Engineer: An arginine on a helix of our target, the DUF2237 domain-containing protein from Planctomycetaceae bacterium TMED10, is surrounded by side chains from a nanobody binder.

The target sequence is: MAEQKNVLGGPLQVCCTSPMAGYYRDGSCRVAAGMEARNTLCAEVTEDFLEFTRLRGNDLITPNAELDFPGLKPGDRYCLCPRNWNEAFKAGVAPPVVLEATHLDTLESIDLDDLQAHAIDGKANIQ

The starting nanobody is: QVQLQESGGGLVQAGGSLRLSCAVSGSISSINVMDWYRQAPGKQRELVASLNKGDVTFYADSVKGRFTITRDNAKNTVYLQMNSLKPEDTAVYYCHAERIVGPFDFITDEYWGQGTQVTVSS

In silico complex, binder last:
Amino acid sequence: MAEQKNVLGGPLQVCCTSPMAGYYRDGSCRVAAGMEARNTLCAEVTEDFLEFTRLRGNDLITPNAELDFPGLKPGDRYCLCPRNWNEAFKAGVAPPVVLEATHLDTLESIDLDDLQAHAIDGKANIQ
Amino acid sequence: QVQLQESGGGLVQAGGSLRLSCAVSGSISSINVMDWYRQAPGKQRELVASLNKGDVTFYADSVKGRFTITRDNAKNTVYLQMNSLKPEDTAVYYCHAERIVGPFDFITDEYWGQGTQVTVSS
């Protein structure tokens, strides 16, 4: 499988392993071969973001045993749909972004300048 | 389909009040969230207020305590009550709606009104 790239043009880094993120359940915001890109943006979620996105129908707080999803808490890292991040950005509640763990395809939807304005250090918070 | 028509904009003195209306037609029961956005000249469009099916609300920090979003289901109309208006509230205000159309992954359609001008003079 070809190495996938982040929004900086480097190799896509791990986003989060608790909960295990990504289509391949390896902690990376990868795009599956032959499938449309979905949850490509690695973010460190905040309380304000979690409440806002839940209001809009994206409930990331409630555990979902069917999907093996334990729910997120503020400070967790996870692969988000770029549309949900962009709505939060326009509301002034966008969470910090880990650029090195954010898939290059995110740039189809979101300007790099906007992502960079919310960037955090990807290595400092990997557990 | 969903169609949105704003009304109620105009010129108002600072400290005054104005109520915007958004008449909603079409597939109203499928709408998950209703929003008001605004855009001042040379600025990015920003979210001002949201109201979901469960009557949970969100307000931008710049308008908290001054603006109130409400819904009248009998009239299929969403309102934005704007009190204690300031010159910095001057913008075109847009009604916006989202409808969830996919079974998962939050696939949505969105709809915009044409906008209504609000001008707050000092």
């Amino acid at each position: 499988m070809a190495e996938q790239k982040n929004v900086l043009g480097g190799p896509l880094q791990v986003c989060c392993t608790s909960p295990m993120a990504g289509y391949y359940r390896d902690g990376s915001c990868r795009v599956a071969a032959g499938m449309e890109a979905r949850n490509t943006l690695c973010a460190e979620v905040t309380e304000d973001f979690l409440e806002f996105t839940r209001l809009r129908g994206n409930d990331l707080i409630t555990p979902n045993a069917e999907l093996d999803f334990p729910g997120l808490k503020p400070g967790d890292r996870y692969c988000l749909c770029p549309r949900n991040w962009n709505e939060a950005f326009k509301a002034g509640v966008a969470p910090p972004v880990v650029l090195e763990a954010t898939h290059l395809d995110t740039l189809e939807s979101i300007d790099l300048d906007d992502l960079q304005a919310h960037a955090i250090d990807g290595k400092a918070n990997i557990q | 389909q969903v169609q949105l028509q704003e009304s109620g904009g105009g010129l108002v003195q600072a400290g005054g009040s104005l109520r915007l209306s958004c008449a909603v037609s079409g597939s109203i029961s499928s709408i998950n969230v209703m929003d008001w956005y605004r855009q001042a000249p040379g600025k990015q469009r920003e979210l001002v207020a949201s109201l979901n099916k469960g009557d949970v609300t969100f307000y931008a920090d710049s308008v908290k305590g001054r603006f109130t979003i409400t819904r009248d289901n009998a009239k299929n109309t969403v309102y934005l009550q704007m009190n204690s208006l300031k010159p910095e509230d001057t913008a075109v205000y847009y009604c916006h709606a989202e409808r969830i159309v996919g079974p998962f992954d939050f696939i949505t359609d969105e709809y915009w009104g044409q906008g209504t001008q609000v001008t707050v003079s000092s």

How do they meet?

Analyst: Every structure and binding outcome here is computed, and none is measured. That arginine is target R56, numbering sequentially along each chain. Binder D35 and E98 form salt bridges with it, S50 hydrogen-bonds to it, V33 rests against it and N32 bonds to its backbone. Binder L47 and F58 cover target F52 and A91, while the CDR3 loop reaches target R38 and R83.

Engineer: How does the binder mutation D105H change binding?

Analyst: It sharply erodes predicted binding. Binder D105, in CDR3, forms a salt bridge with target R38, and the histidine variant has no reliable pose. A larger, mostly uncharged ring may fit poorly beside that arginine.

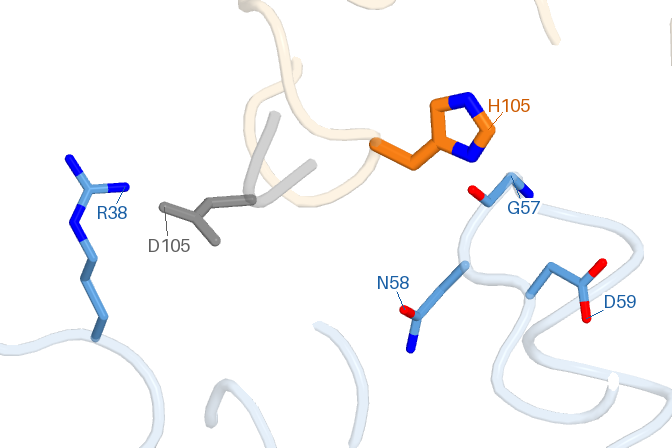
D105H is overlaid on the earlier pose, with the old side chain gray, the new one orange, and target R38, G57, N58 and D59 blue. Each close-up shows one of several predicted models, with close polar atoms joined by dashes; only those that persist from model to model count as bonds in the text.

Engineer: Is N52Y harmful or helpful?

Analyst: Very harmful, the prediction suggests. Binder N52, in CDR2, lies against target L55 and hydrogen-bonds to its backbone. With tyrosine the binder cannot be placed confidently, perhaps because a long aromatic group cannot reproduce the small amide's close fit.

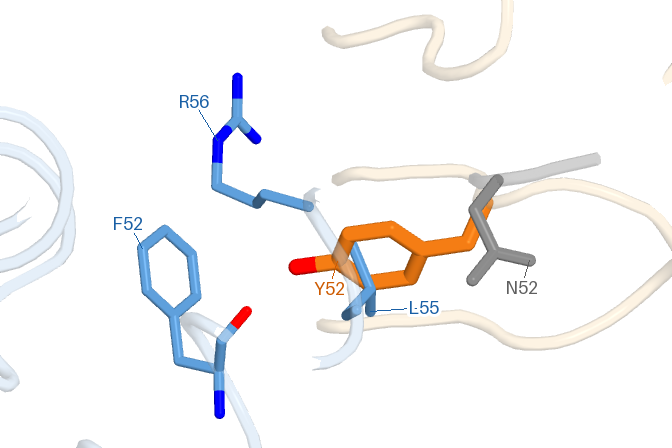
N52Y is superimposed on the earlier pose beside target F52, L55 and R56.

Engineer: Good or bad for binding: T57I/T108D?

Analyst: Bad, by a wide predicted margin. Binder T57, in CDR2, only grazes target L55, while T108, in CDR3, hydrogen-bonds to target R83 through both backbone and side chain. Aspartate might seem a natural partner for arginine, but no dependable pose emerges, and either mutation could be responsible.

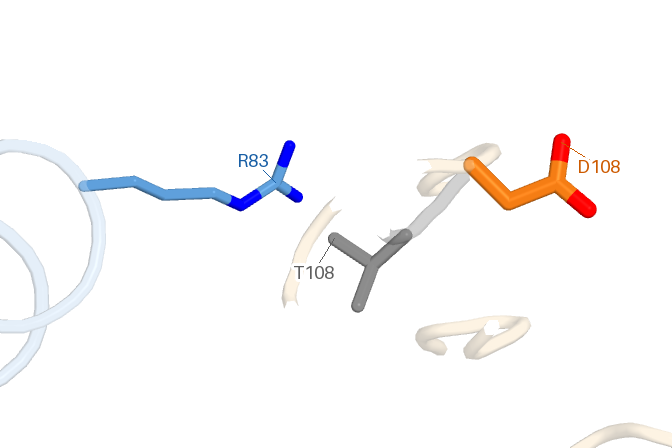
T108D is laid onto the earlier pose next to target R83.

Engineer: Would one expect the T57R variant to bind less well than the running best?

Analyst: Yes, far weaker binding is predicted, so the starting design remains the running best. A long, charged side chain replaces the small threonine, and the pose becomes uncertain. The faint original contact with target L55 does not explain so large a drop.

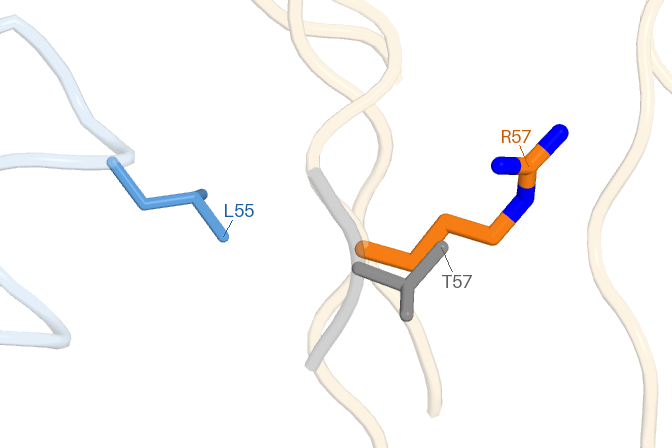
T57R is shown with target L55.

Engineer: Briefly, what does F106Y do to binding?

Analyst: It boosts predicted binding and is carried forward. Binder F106, in CDR3, only brushes target N58 and N84, whereas tyrosine settles against target G57. Keeping the ring while adding a hydroxyl may suit this fairly polar patch.

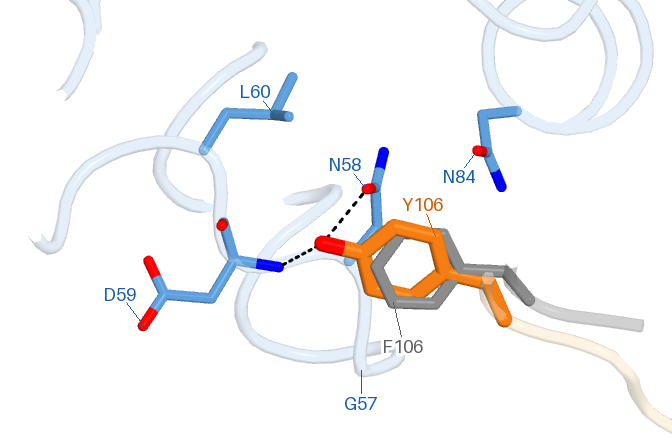
F106Y appears among target G57, N58, D59, L60 and N84.

Engineer: Does E110D harm or help?

Analyst: Neither, apparently: predicted binding is about the same, and E110 stays. This CDR3 glutamate pairs with target R83 in the starting model, but has no stable target contact in the running best. Neither does the shorter aspartate, which may be why the swap matters little.

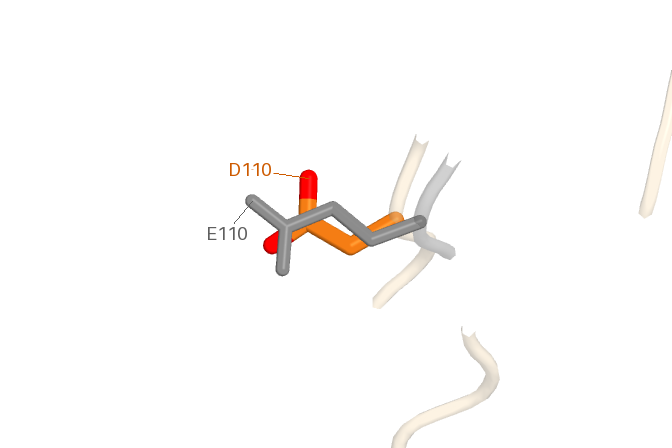
E110D is shown with no target residue near enough to draw.

Engineer: Is T57N good or bad for binding?

Analyst: Bad, with a large predicted loss. Binder T57 hardly reaches target L55, yet even a modest polar replacement leaves no trustworthy pose. Since every replacement here fares badly, threonine may be supporting the shape of CDR2, though the contacts cannot show that.

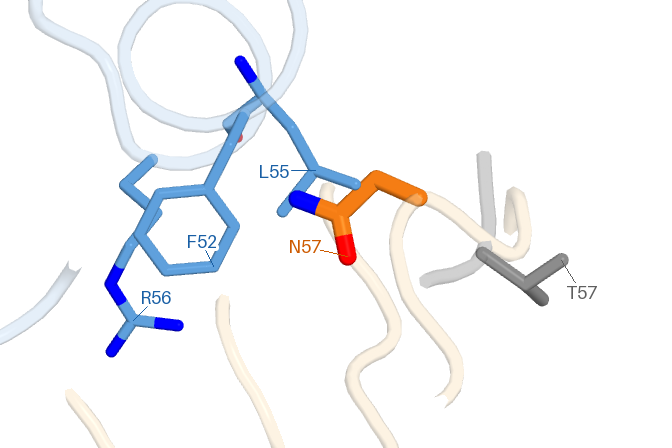
T57N is overlaid on the earlier pose near target F52, L55 and R56.

Engineer: Should we expect V56Y to bind less well than the running best?

Analyst: Yes, much weaker binding is expected. Binder V56, in CDR2, sits against target L55, and the tyrosine variant has no convincing placement. There may be too little room for a ring at that spot.

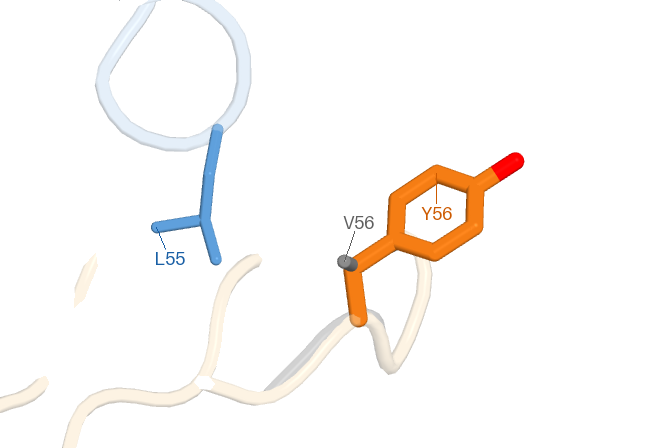
V56Y is superimposed on the earlier pose beside target L55.

Engineer: How, in short, does V56S/T108V change binding?

Analyst: It strengthens predicted binding, and both mutations join F106Y in the running best. Binder S56 keeps the contact with target L55. Binder T108 only skims target R83 in the preceding model, whereas V108 packs against it. Valine may suit the hydrocarbon stretch of that arginine, but neither mutation can be credited alone.

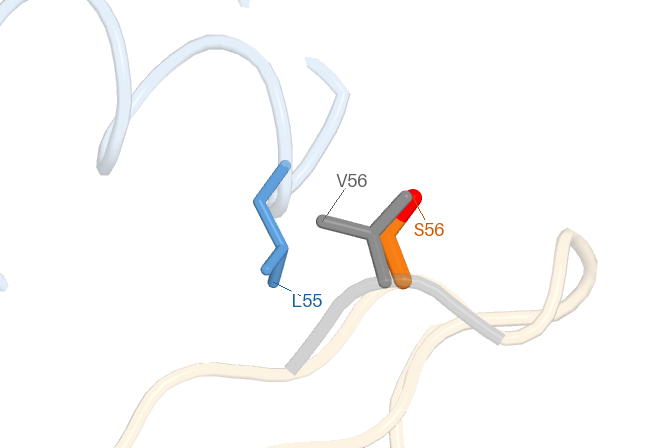
V56S is shown next to target L55.

Engineer: Harmful or helpful: F58Y?

Analyst: Severely harmful, according to the prediction. Binder F58, in CDR2, nestles against target F52, A91 and V93, and adding a hydroxyl leaves the pose unresolved. That nonpolar patch plausibly offers a buried hydroxyl neither space nor a hydrogen-bond partner.

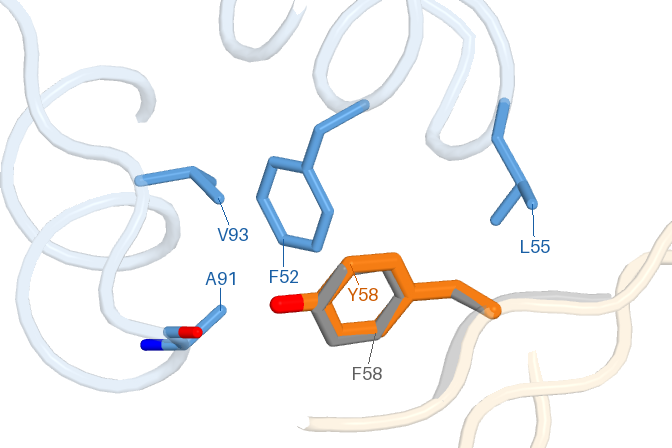
F58Y is laid onto the earlier pose among target F52, L55, A91 and V93.

Engineer: Good or bad for binding: S50R?

Analyst: Very bad, as modelled. Binder S50, in CDR2, hydrogen-bonds to target R56, and the variant yields no reliable complex. Arginine probably crowds a space suited to serine, while also bringing positive charges together.

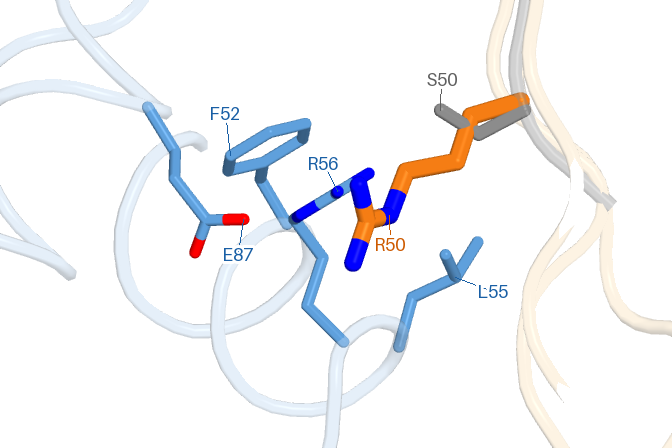
S50R is overlaid on the earlier pose with target F52, L55, R56 and E87.

Engineer: Is the H96L variant expected to bind less well than the running best?

Analyst: Yes, its predicted binding is far weaker. Binder H96, at the base of CDR3, makes only glancing contact with target R56, yet leucine leaves the binder's position in doubt. The contacts do not account for this, although histidine might help organize neighbouring binder residues.

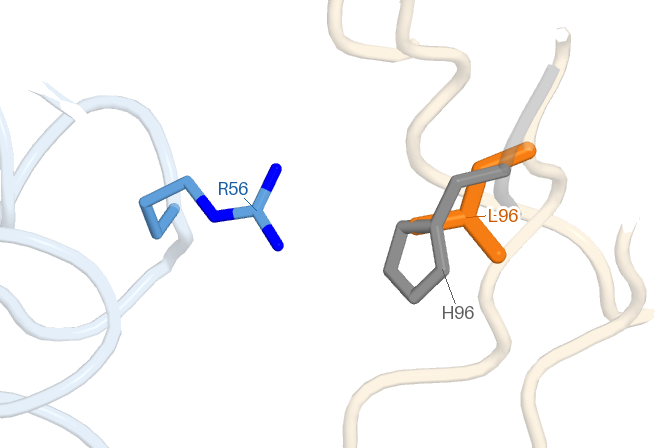
H96L appears beside target R56.

Engineer: What is the effect of D105G?

Analyst: It leaves predicted binding about as is, so D105 stays. In the running best, this binder aspartate merely brushes target G57 and no longer bridges to R38. Glycine makes backbone hydrogen bonds to target R83 and N84, while binder F104 gains contact with target L67, and binder Y106 with target N39. The loop seems to rearrange for no net gain. The acid looks dispensable here, so histidine's earlier loss may reflect its bulk or the different background.

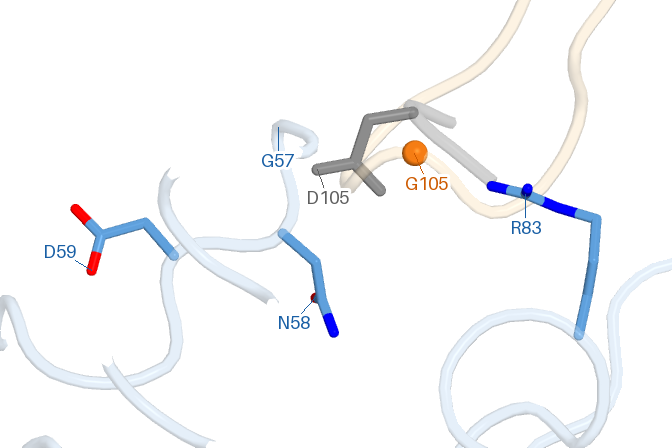
D105G is shown with target G57, N58, D59 and R83.

Engineer: Is S56N/V108N harmful or helpful?

Analyst: Harmful, going by the prediction. Binder N56 still rests on target L55, and binder N108 still lies against target R83, even adding a backbone hydrogen bond. The contacts therefore do not explain the decline. Taking polar amides out of water may cost more than they recover, at either position.

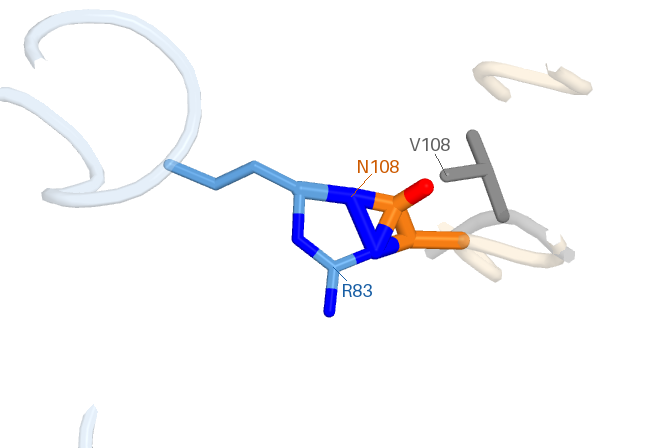
V108N appears alongside target R83.

Engineer: Is S50P/E98Y good or bad for binding?

Analyst: Bad, with a steep predicted fall. Binder S50 hydrogen-bonds to target R56, and E98, in CDR3, forms salt bridges with target R56 and R83 while sitting near target E87. The variant has no credible pose. Proline removes the hydroxyl and may distort the strand, and tyrosine may be too bulky, but their effects cannot be separated.

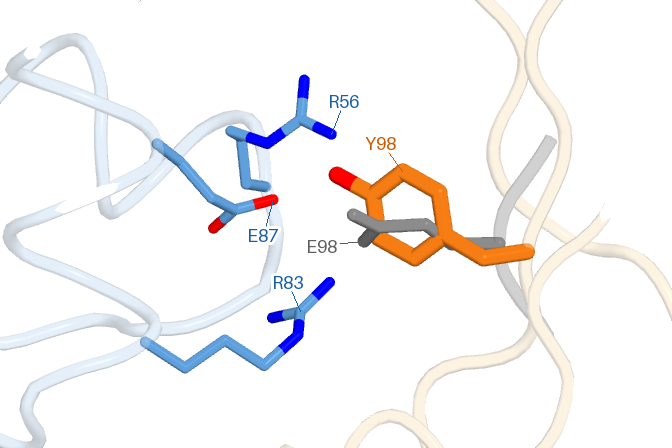
E98Y is superimposed on the earlier pose near target R56, R83 and E87.

Engineer: Would you expect F58W/Y106Q to bind less well than the running best?

Analyst: Yes, much poorer binding is expected. Binder W58 keeps target F52 and A91 but loses V93, and binder S56 loses target L55. Binder Y106, by now only lightly touching target R38, C81, R83 and N84, gives way to a glutamine that hydrogen-bonds to target N39 and, through backbone, to R83. Those bonds may fail to offset disturbed CDR2 packing, though either mutation could contribute to the loss.

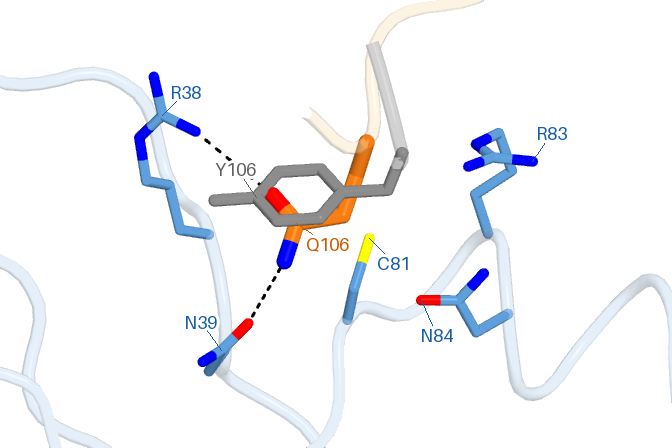
Y106Q is shown among target R38, N39, C81, R83 and N84.

Engineer: Briefly, how does N32R alter binding?

Analyst: It greatly weakens predicted binding. At this CDR1 position, arginine keeps asparagine's hydrogen bond to the backbone of target R56. However, it puts positive charge near target R83, and binder V108 loses its packing there. Repulsion is a plausible cause.

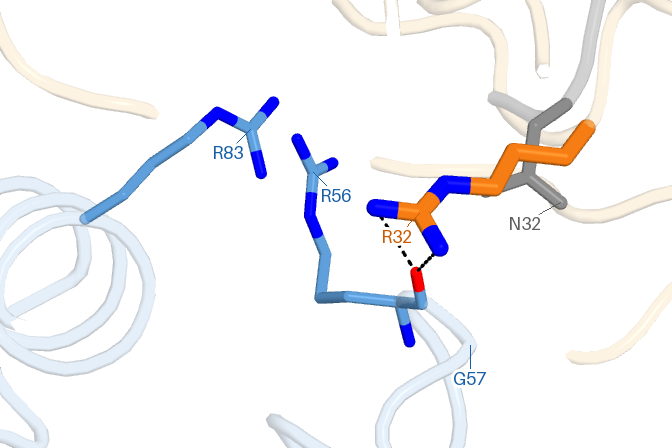
N32R appears with target R56, G57 and R83.

Engineer: Is E98M harmful or helpful?

Analyst: Helpful, the prediction indicates, and it is kept. Binder E98 has salt bridges with target R56 and R83, but also lies close to the negatively charged target E87. Methionine gives up the bridges and lies against R56 instead. Elsewhere, binder framework residue Q44 gains contact with target F89, while binder N32 loses its bond to the R56 backbone. A flexible, neutral chain may gain more from packing and relieved repulsion than the bridges provide.

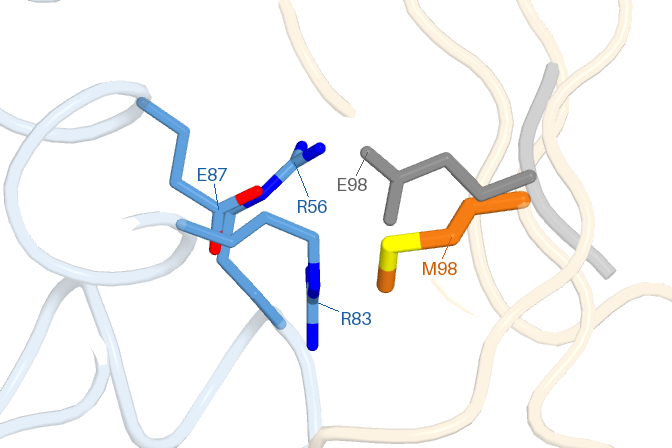
E98M is shown beside target R56, R83 and E87.

Engineer: Which design comes out best overall?

Analyst: The one carrying V56S/E98M/F106Y/T108V. It is predicted to bind far better than the start, with a confidently modelled interface.

Its sequence is: QVQLQESGGGLVQAGGSLRLSCAVSGSISSINVMDWYRQAPGKQRELVASLNKGDSTFYADSVKGRFTITRDNAKNTVYLQMNSLKPEDTAVYYCHAMRIVGPFDYIVDEYWGQGTQVTVSS

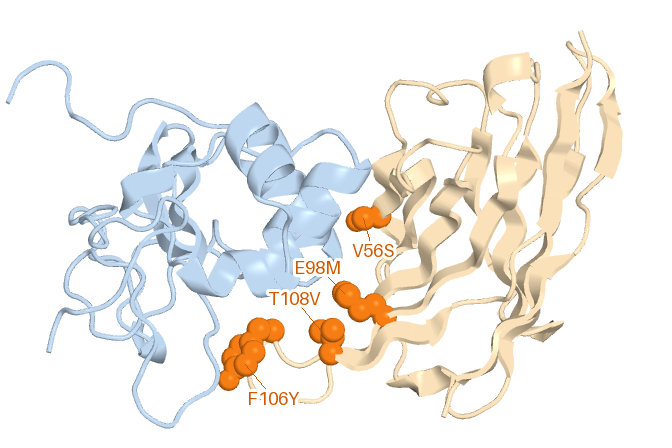
The whole final complex shows the target in pale blue and the binder in pale orange, with the V56S/E98M/F106Y/T108V side chains as orange spheres.

Engineer: So what does this target want from a binder?

Analyst: The predictions favor enclosing target R56 with mixed chemistry: an acid at binder position 35, a small hydrogen-bonding serine at 50, and nonpolar packing from V33 and M98. Adding up salt bridges is a poor guide here, since the acid at 98 also lies near target E87.

They also favor a close hydrophobic fit, with binder F58 on target F52, A91 and V93, and binder L47 sharing that patch. Framework residues Y37 and L47 hold target K90, and binder Q44 meets target F89. Target L55 suits compact partners, namely binder N52 and S56. In CDR3, binder F104 and Y106 lay aromatic rings against target R38, with Y106 also reaching target C81. Binder V108 covers target R83, although its benefit is seen only together with S56.

The predictions argue against bulky residues at binder positions 50, 52 and 56, an added hydroxyl at 58, histidine at 105, and new positive charge near target R56 or R83. They also favor keeping binder T57 and H96, which seem to matter far more than their slight target contacts suggest.